The binder covers a mostly helical surface of competence protein ComEA, from unclassified Acidobacteriota, where a stretch of hydrophobic side chains adjoins a patch of charged ones. The sequence used may be a single domain of the protein.

Target sequence: MIEDMQQRGAKVSEQEFPVILDYLTTHFLGEALQPLNLNTASQIDLEAAGGLLRREAAAVIRYREQHGRFKTLDDLKNVPGLDFKKIENRRDSLVVM

The starting design is a 68-residue minibinder that meets this surface with two helices and the loop between them.

Starting sequence: SEEEIRRLVRINRRLSREIRQGEKEAEENKDDEDVSPAQVLFLAKLKIIRAIVRFLLFANGAPKYLFS

Folding the sequences together gives this model.
Amino acid sequence: MIEDMQQRGAKVSEQEFPVILDYLTTHFLGEALQPLNLNTASQIDLEAAGGLLRREAAAVIRYREQHGRFKTLDDLKNVPGLDFKKIENRRDSLVVM
Amino acid sequence: SEEEIRRLVRINRRLSREIRQGEKEAEENKDDEDVSPAQVLFLAKLKIIRAIVRFLLFANGAPKYLFS
Repeated sequence: MIEDMQQRGAKVSEQEFPVILDYLTTHFLGEALQPLNLNTASQIDLEAAGGLLRREAAAVIRYREQHGRFKTLDDLKNVPGLDFKKIENRRDSLVVM
Repeated sequence: SEEEIRRLVRINRRLSREIRQGEKEAEENKDDEDVSPAQVLFLAKLKIIRAIVRFLLFANGAPKYLFS
């Protein structure tokens, strides 16, 4: 009785749940959880989703401008001042396309 | 429903992994003056989204997925 009331008080209706889920997946999750492409990422993208310090993100941008598109994630070993461990730790959320 | 709940469970797990990685990086960088506000805001955004996902899981009778 009391337990049932607490669960019911937190429930979202069957009609509201699909609408909220669709909105969440369409407008928040697709953008927030999208893999970061190192060839198109802005400096801000690298800092935010990439987890890089401002100087590291700037170094990636500068290297890409000077040497052309990255071909693999391992190419980032050549970026001066970049802690490559940060790239290694994020391999499953980064892409090179 | 059950399919939608399973989708939210997968989403919650992915968000938790991304948040854990972001918190690890924040700890590693905590004393560096070059930490970007964009990184901080992105981590906060992920945490807000996860809170919403966890609320939806709780509201639909799935507390076993929240790791109390």

All structures and binding outcomes here are computational predictions, and none has been measured. Each trial mutates the running best, initially the starting design, and is compared with it.

## Trial 1: E25->F and D34->L

Binder E25, in helix 1, forms a salt bridge with target R90. Binder D34, in the loop, forms salt bridges and backbone hydrogen bonds with target R54 and R55. The E25->F and D34->L mutations severely compromise predicted affinity. No reliable bound arrangement emerges, probably because hydrophobic side chains cannot pair with the arginines. Neither is kept.

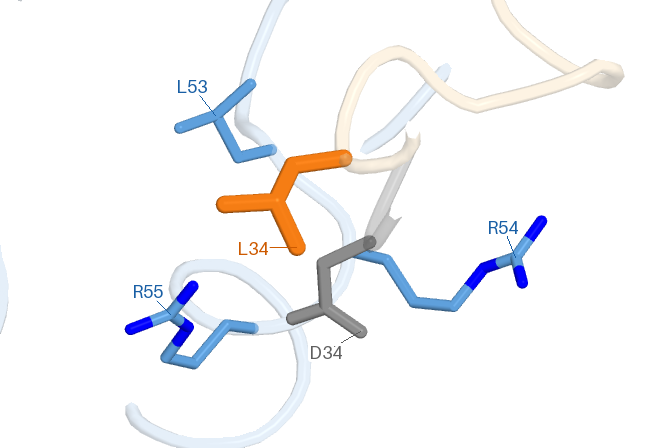
D34->L beside target L53, R54 and R55, with the old side chain gray, the new one orange and target residues blue. Here and below, any dashes link polar atoms that lie close in one sampled model; the text counts only contacts that most of the models share.

## Trial 2: E18->K

Binder E18, in helix 1, pairs with target R90 but also lies near the like charge of target D92. E18->K, applied to this binder, yields a tighter predicted binder and becomes the running best. The lysine packs against target L33, while binder I5 reaches target F17 and binder Q21 hydrogen-bonds to the backbone of target N89. Relieving repulsion and adding packing apparently outweigh the lost salt bridge.

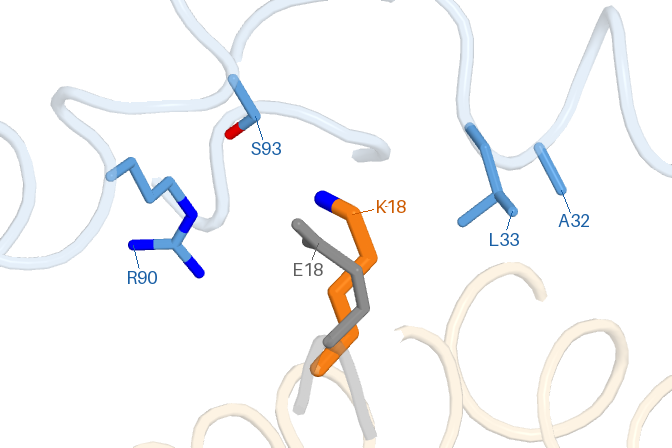
E18->K with target A32, L33, R90 and S93.

## Trial 3: S1->Y and R14->K

Binder S1 only grazes target F17. Binder R14, in helix 1, rests on target L33 and hydrogen-bonds to its backbone. The model says S1->Y with R14->K greatly weakens the interface, so both are dropped. Y1 packs on target F17, and K14 still touches target L33 without the hydrogen bond. Binder Q21 leaves target R90. This trial cannot assign the loss to either mutation.

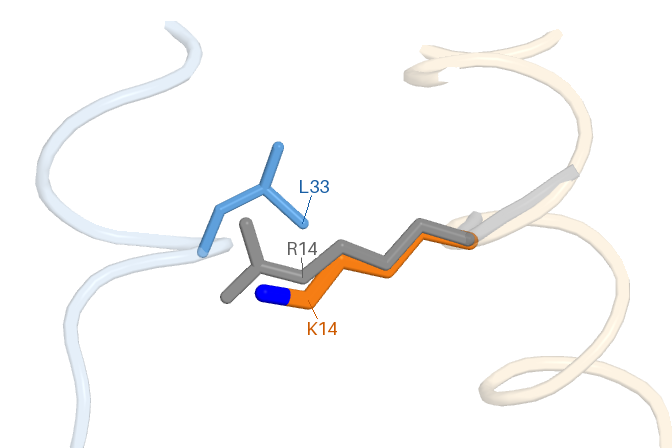
R14->K with target L33.

## Trial 4: E28->P and E33->M

Binder E28, late in helix 1, has no consistent target contact, and loop residue E33 makes a backbone hydrogen bond to target R54. The E28->P and E33->M mutations sharply reduce predicted affinity and are discarded. M33 lies against target R55 instead, and binder N29 and D32 lose contacts with target L53 and R55, respectively. Proline may distort the helix end and displace the loop, though its effect is not isolated.

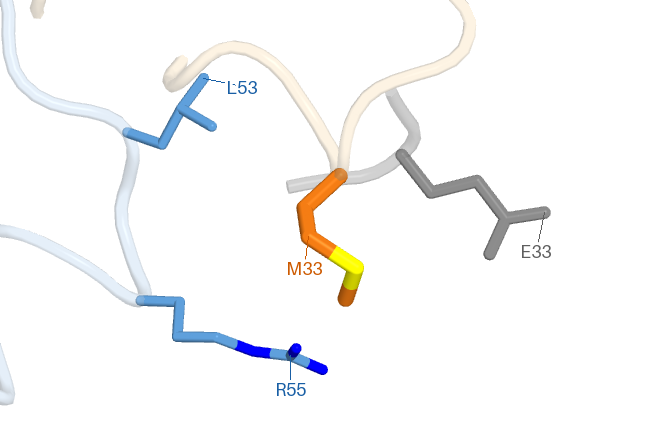
E33->M with target L53 and R55.

## Trial 5: A59->L

Binder A59, in helix 2, touches target K11 and V12. A59->L yields a binder predicted to be about equivalent to the running best, which stays. The leucine finds no lasting contact, suggesting that this edge of the interface contributes little.

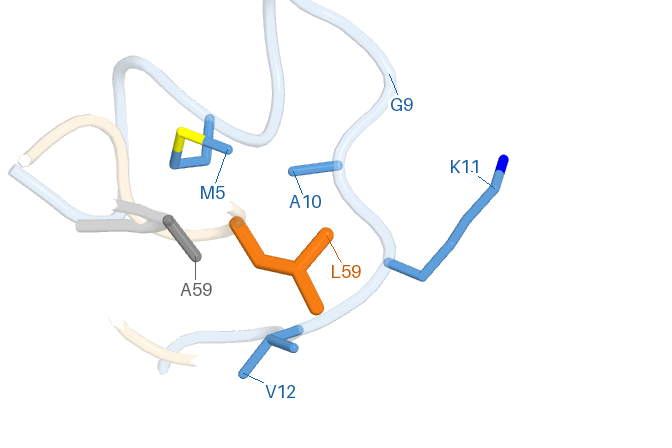
A59->L near target M5, G9, A10, K11 and V12.

## Trial 6: I49->W

Binder I49, in helix 2, packs against target F28 and L29. The model says I49->W weakens the interface, and it is not kept. Tryptophan touches the same pair, but binder I5, I52 and L56 lose their hold on target F17, L24 and I20, respectively. The large ring probably props the hydrophobic surfaces apart.

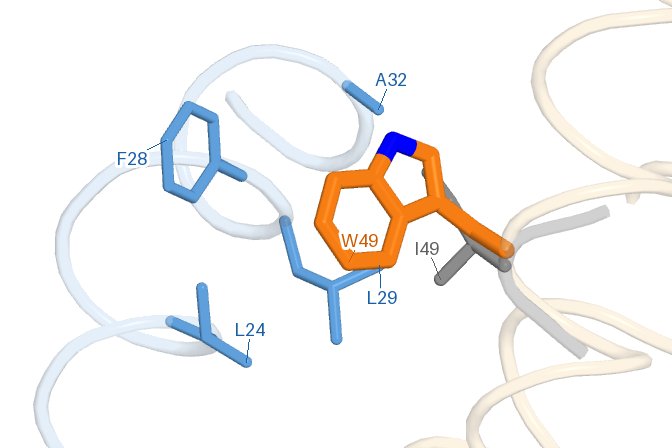
I49->W among target L24, F28, L29 and A32.

## Trial 7: S36->H and Q39->H

Binder S36, in the loop, hydrogen-bonds to target E47 and touches target R54. Binder Q39, in helix 2, sits against target G51. The S36->H and Q39->H mutations cut predicted affinity heavily, and both are dropped. The histidines retain these neighbours, and H39 hydrogen-bonds to the backbone of target A48. Further away, binder R17 loses target D92, and binder Q21 loses target N89 and R90. One or both rings may shift how the binder sits.

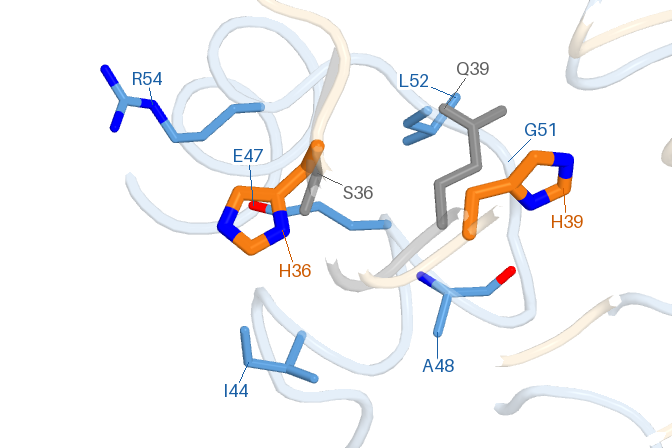
S36->H and Q39->H with target I44, E47, A48, G51, L52 and R54.

## Trial 8: A38->V and L56->Y

In binder helix 2, A38 rests on target A48 and L56 on target I20. Applied together, A38->V and L56->Y yield a looser predicted binder and are set aside. V38 keeps its partner, while Y56 moves onto target F17 and L21, and binder E4 and I5 lose their contacts there. The tyrosine may crowd out helix 1, although the valine could also contribute.

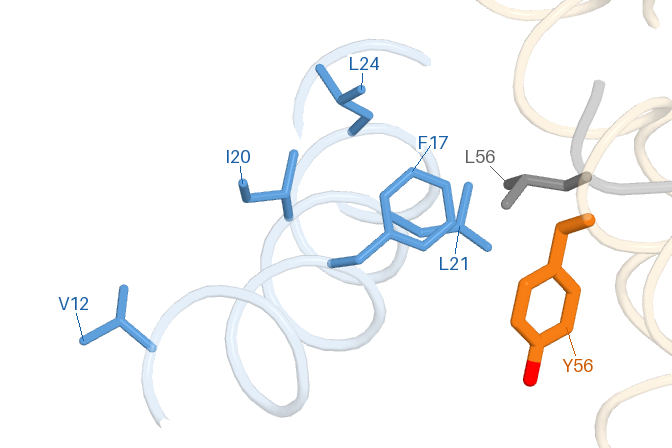
L56->Y with target V12, F17, I20, L21 and L24.

## Trial 9: R17->K

Binder R17, in helix 1, forms a salt bridge with target D92. The model says R17->K leaves the interface about as strong, so the running best stands. Lysine makes the same bridge, suggesting that either positive side chain serves.

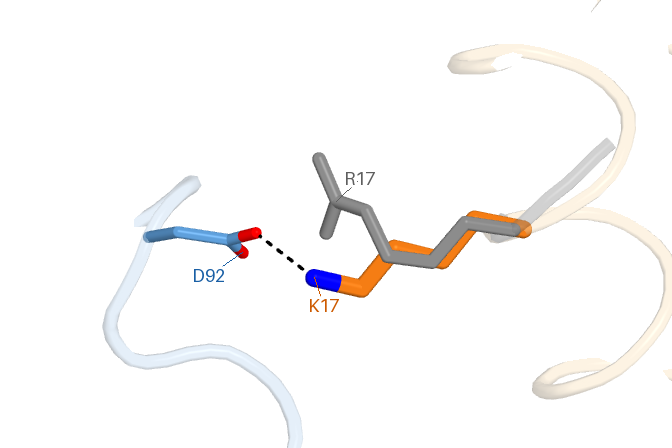
R17->K with target D92.

## Trial 10: D34->S

Binder D34 engages target R54 and R55 through both charge and hydrogen bonds. The D34->S mutation compromises predicted affinity and is not kept. Serine preserves the backbone hydrogen bond with target R54 and bonds to target R55, but both salt bridges disappear. Together with trial 1, this suggests that the position needs negative charge, and that polarity alone falls short.

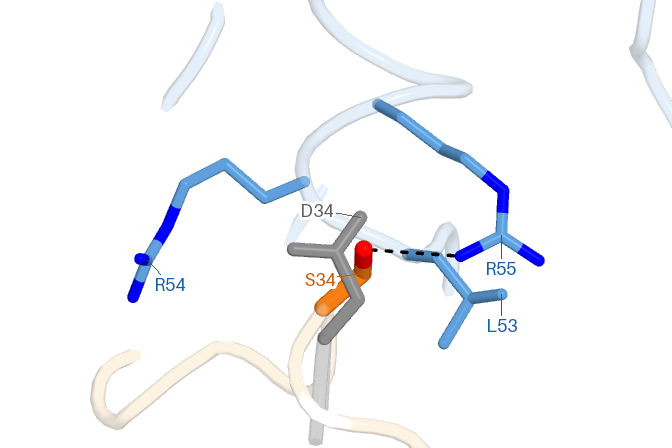
D34->S with target L53, R54 and R55.

## Trial 11: I49->L

Binder I49 sits against the hydrophobic pair of target F28 and L29. I49->L yields a binder predicted to match the running best, which is retained. Leucine packs on both residues. Set beside the tryptophan result, this suggests that size matters here more than branching.

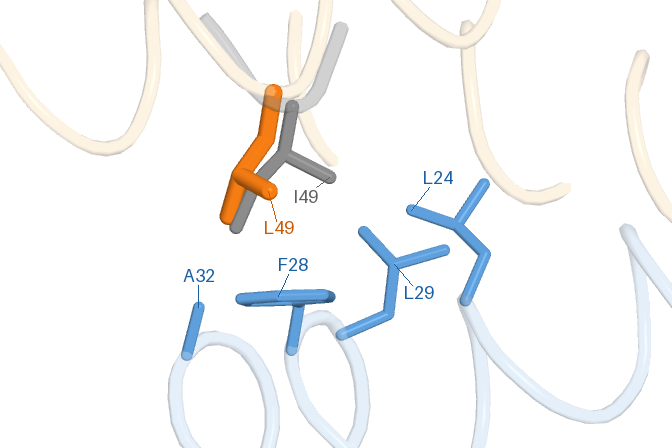
I49->L among target L24, F28, L29 and A32.

## Trial 12: E25->K

Binder E25 pairs with target R90. The model says E25->K weakens the interface severely, and it is discarded. The salt bridge is gone, the lysine sits near the like charge of target K86, and binder Q21 loses target N89. Both replacements tried at position 25 remove an acid from a basic patch, a likely source of their losses.

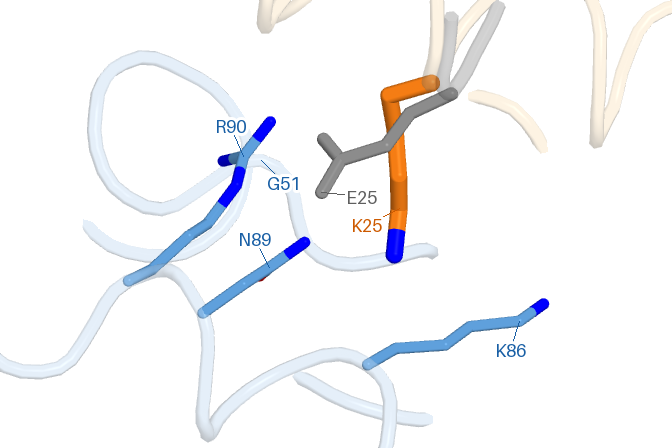
E25->K with target G51, K86, N89 and R90.

## Trial 13: A44->K and N60->A

In binder helix 2, A44 has no regular target contact and N60 touches target F17. The A44->K and N60->A mutations boost predicted affinity, and both enter the running best. K44 makes no steady contact either, and A60 stays on target F17. Alanine may suit the helix and the aromatic neighbour better than asparagine, but the contacts do not explain the gain, and neither mutation is tested alone.

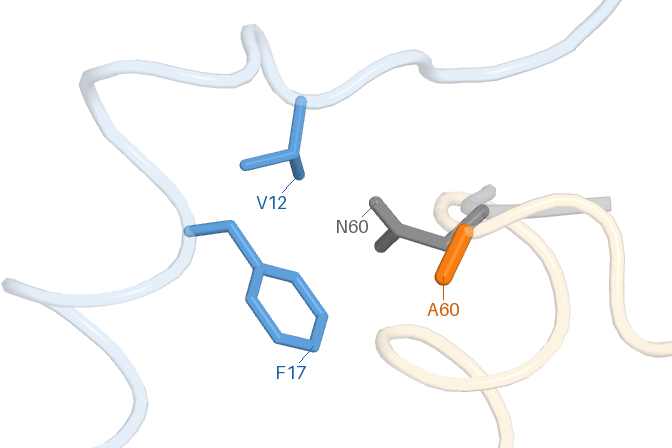
N60->A with target V12 and F17.

## Trial 14: D32->L

Binder D32, in the loop, packs on target L53 and forms a salt bridge with target R55. D32->L yields a looser predicted binder and is dropped. Leucine keeps the packing but loses the bridge. Binder Q39 gains hydrogen bonds to the target backbone, yet these apparently cannot replace the charge pair.

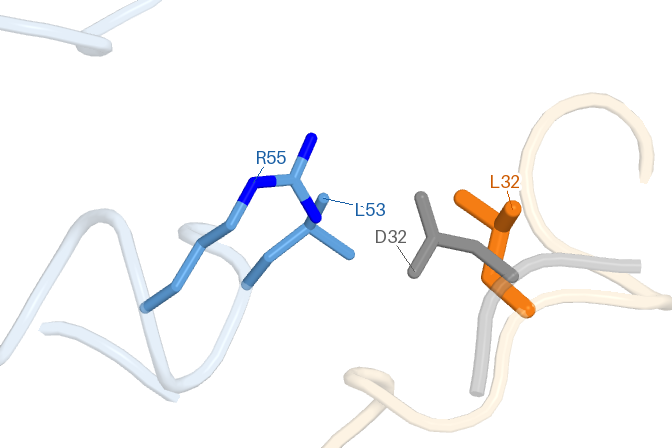
D32->L with target L53 and R55.

## Trial 15: R14->V

Binder R14 lies on target L33 and hydrogen-bonds to its backbone. The model says R14->V leaves the interface essentially intact, and the running best is unchanged. Valine only brushes target L33, so the arginine's contacts appear dispensable.

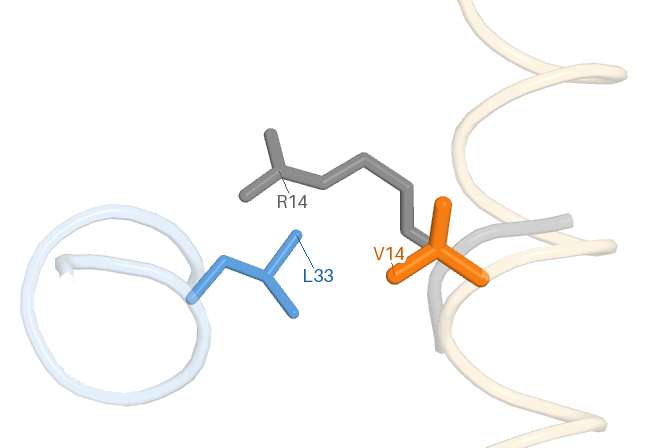
R14->V with target L33.

## Trial 16: R14->K and N29->E

Binder R14 contacts target L33, and binder N29, at the end of helix 1, packs on target L53. The R14->K and N29->E mutations raise predicted affinity, and both are carried forward. K14 keeps its packing without the hydrogen bond. E29 stays on target L53 and adds a salt bridge with target K86, despite nearby target E56. That bridge is a plausible cause, though not isolated. The tolerance of position 14 also casts suspicion on S1->Y in trial 3.

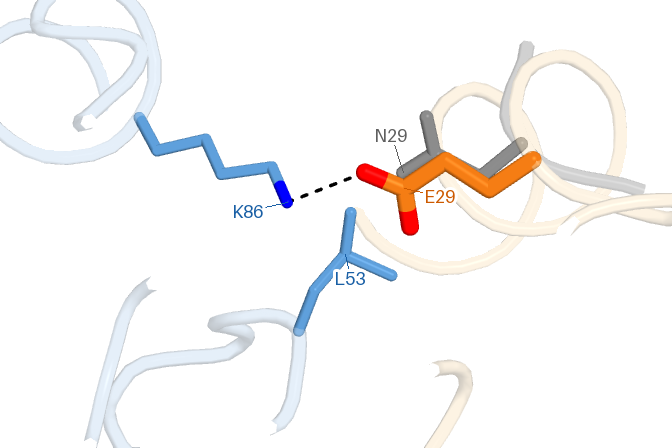
N29->E with target L53 and K86.

## Trial 17: R17->K and E33->P

Binder R17 pairs with target D92, and the backbone of binder E33 hydrogen-bonds to target R54. R17->K and E33->P together yield a binder predicted to be on a par with the running best, so neither is adopted. Both interactions survive, probably because lysine keeps the charge and proline still offers a backbone carbonyl.

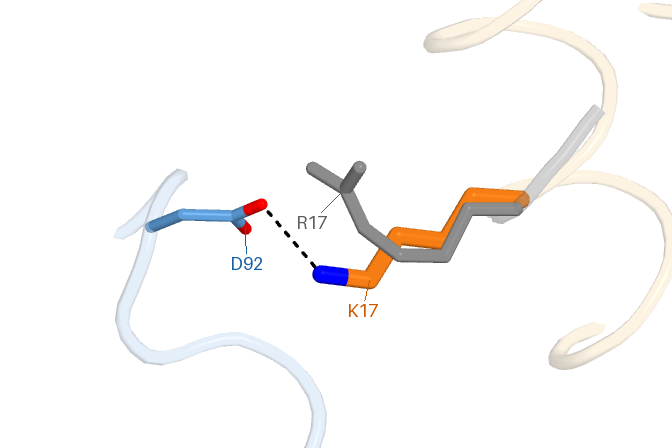
R17->K with target D92.

## Trial 18: F58->L

Binder F58, in helix 2, makes no persistent contact with the target. The model says F58->L leaves the interface much as it is, and the running best stays. Leucine makes no steady contact either, consistent with a position outside the binding surface.

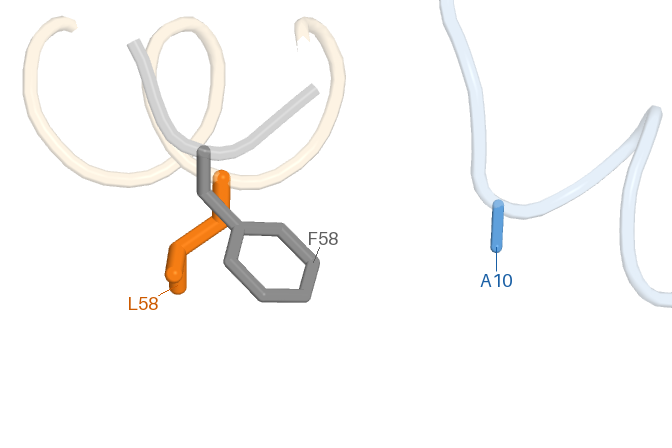
F58->L near target A10.

## Trial 19: E33->K and F55->L

Binder E33 makes its backbone hydrogen bond to target R54, while binder F55, in helix 2, has no stable target contact. The E33->K and F55->L mutations spare predicted affinity but are not adopted. Neither new residue holds a contact. Position 33 apparently needs no acid, which points toward the helix proline as the trouble in trial 4.

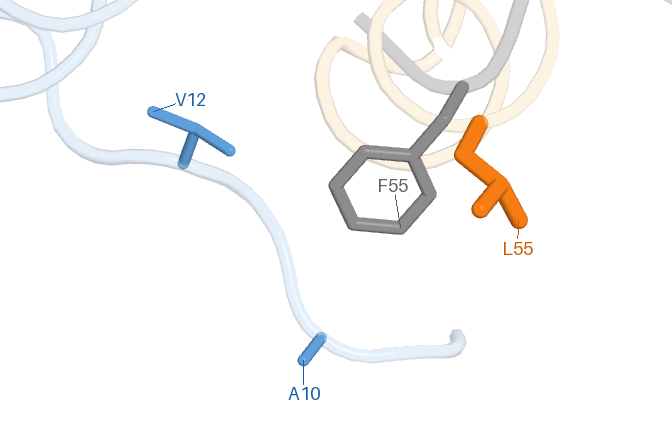
F55->L near target A10 and V12.

## The overall best design

The best design comes from trial 16 and carries R14->K, E18->K, N29->E, A44->K and N60->A. It is predicted to bind far better than the starting design, with a confidently modelled interface.

Final sequence: SEEEIRRLVRINRKLSRKIRQGEKEAEEEKDDEDVSPAQVLFLKKLKIIRAIVRFLLFAAGAPKYLFS

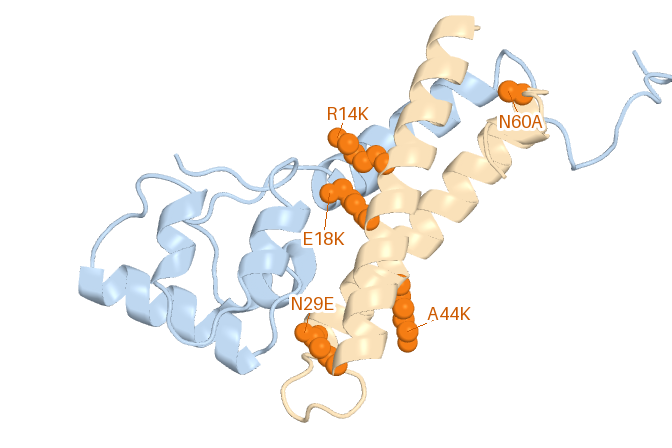
The whole final complex, with the target pale blue, the binder pale orange and side chains that differ from the start as orange spheres.

## What this target wants

The predictions favor acids facing the target's basic residues: binder D34 against target R54 and R55, binder D32 against target R55, and binder E25 against target R90. Replacing any one of these costs predicted affinity. Binder E29 against target K86 fits the pattern, though it arrives with another mutation. Near target D92 the preference reverses, with arginine or lysine at binder position 17 and lysine over glutamate at 18.

On the hydrophobic stretch from target F17 to L29, the predictions favor modest aliphatic side chains. Isoleucine or leucine suits binder position 49, and binder L8, I11, I52, L56 and A60 complete the packing. Binder positions 14, 33, 55, 58 and 59 appear tolerant.

The predictions argue against positive charge at binder position 25, neutral residues at 32 or 34, and tryptophan at 49. On the weaker evidence of paired mutations, they also discourage proline in helix 1 and bulky rings at binder positions 1, 36, 39 and 56.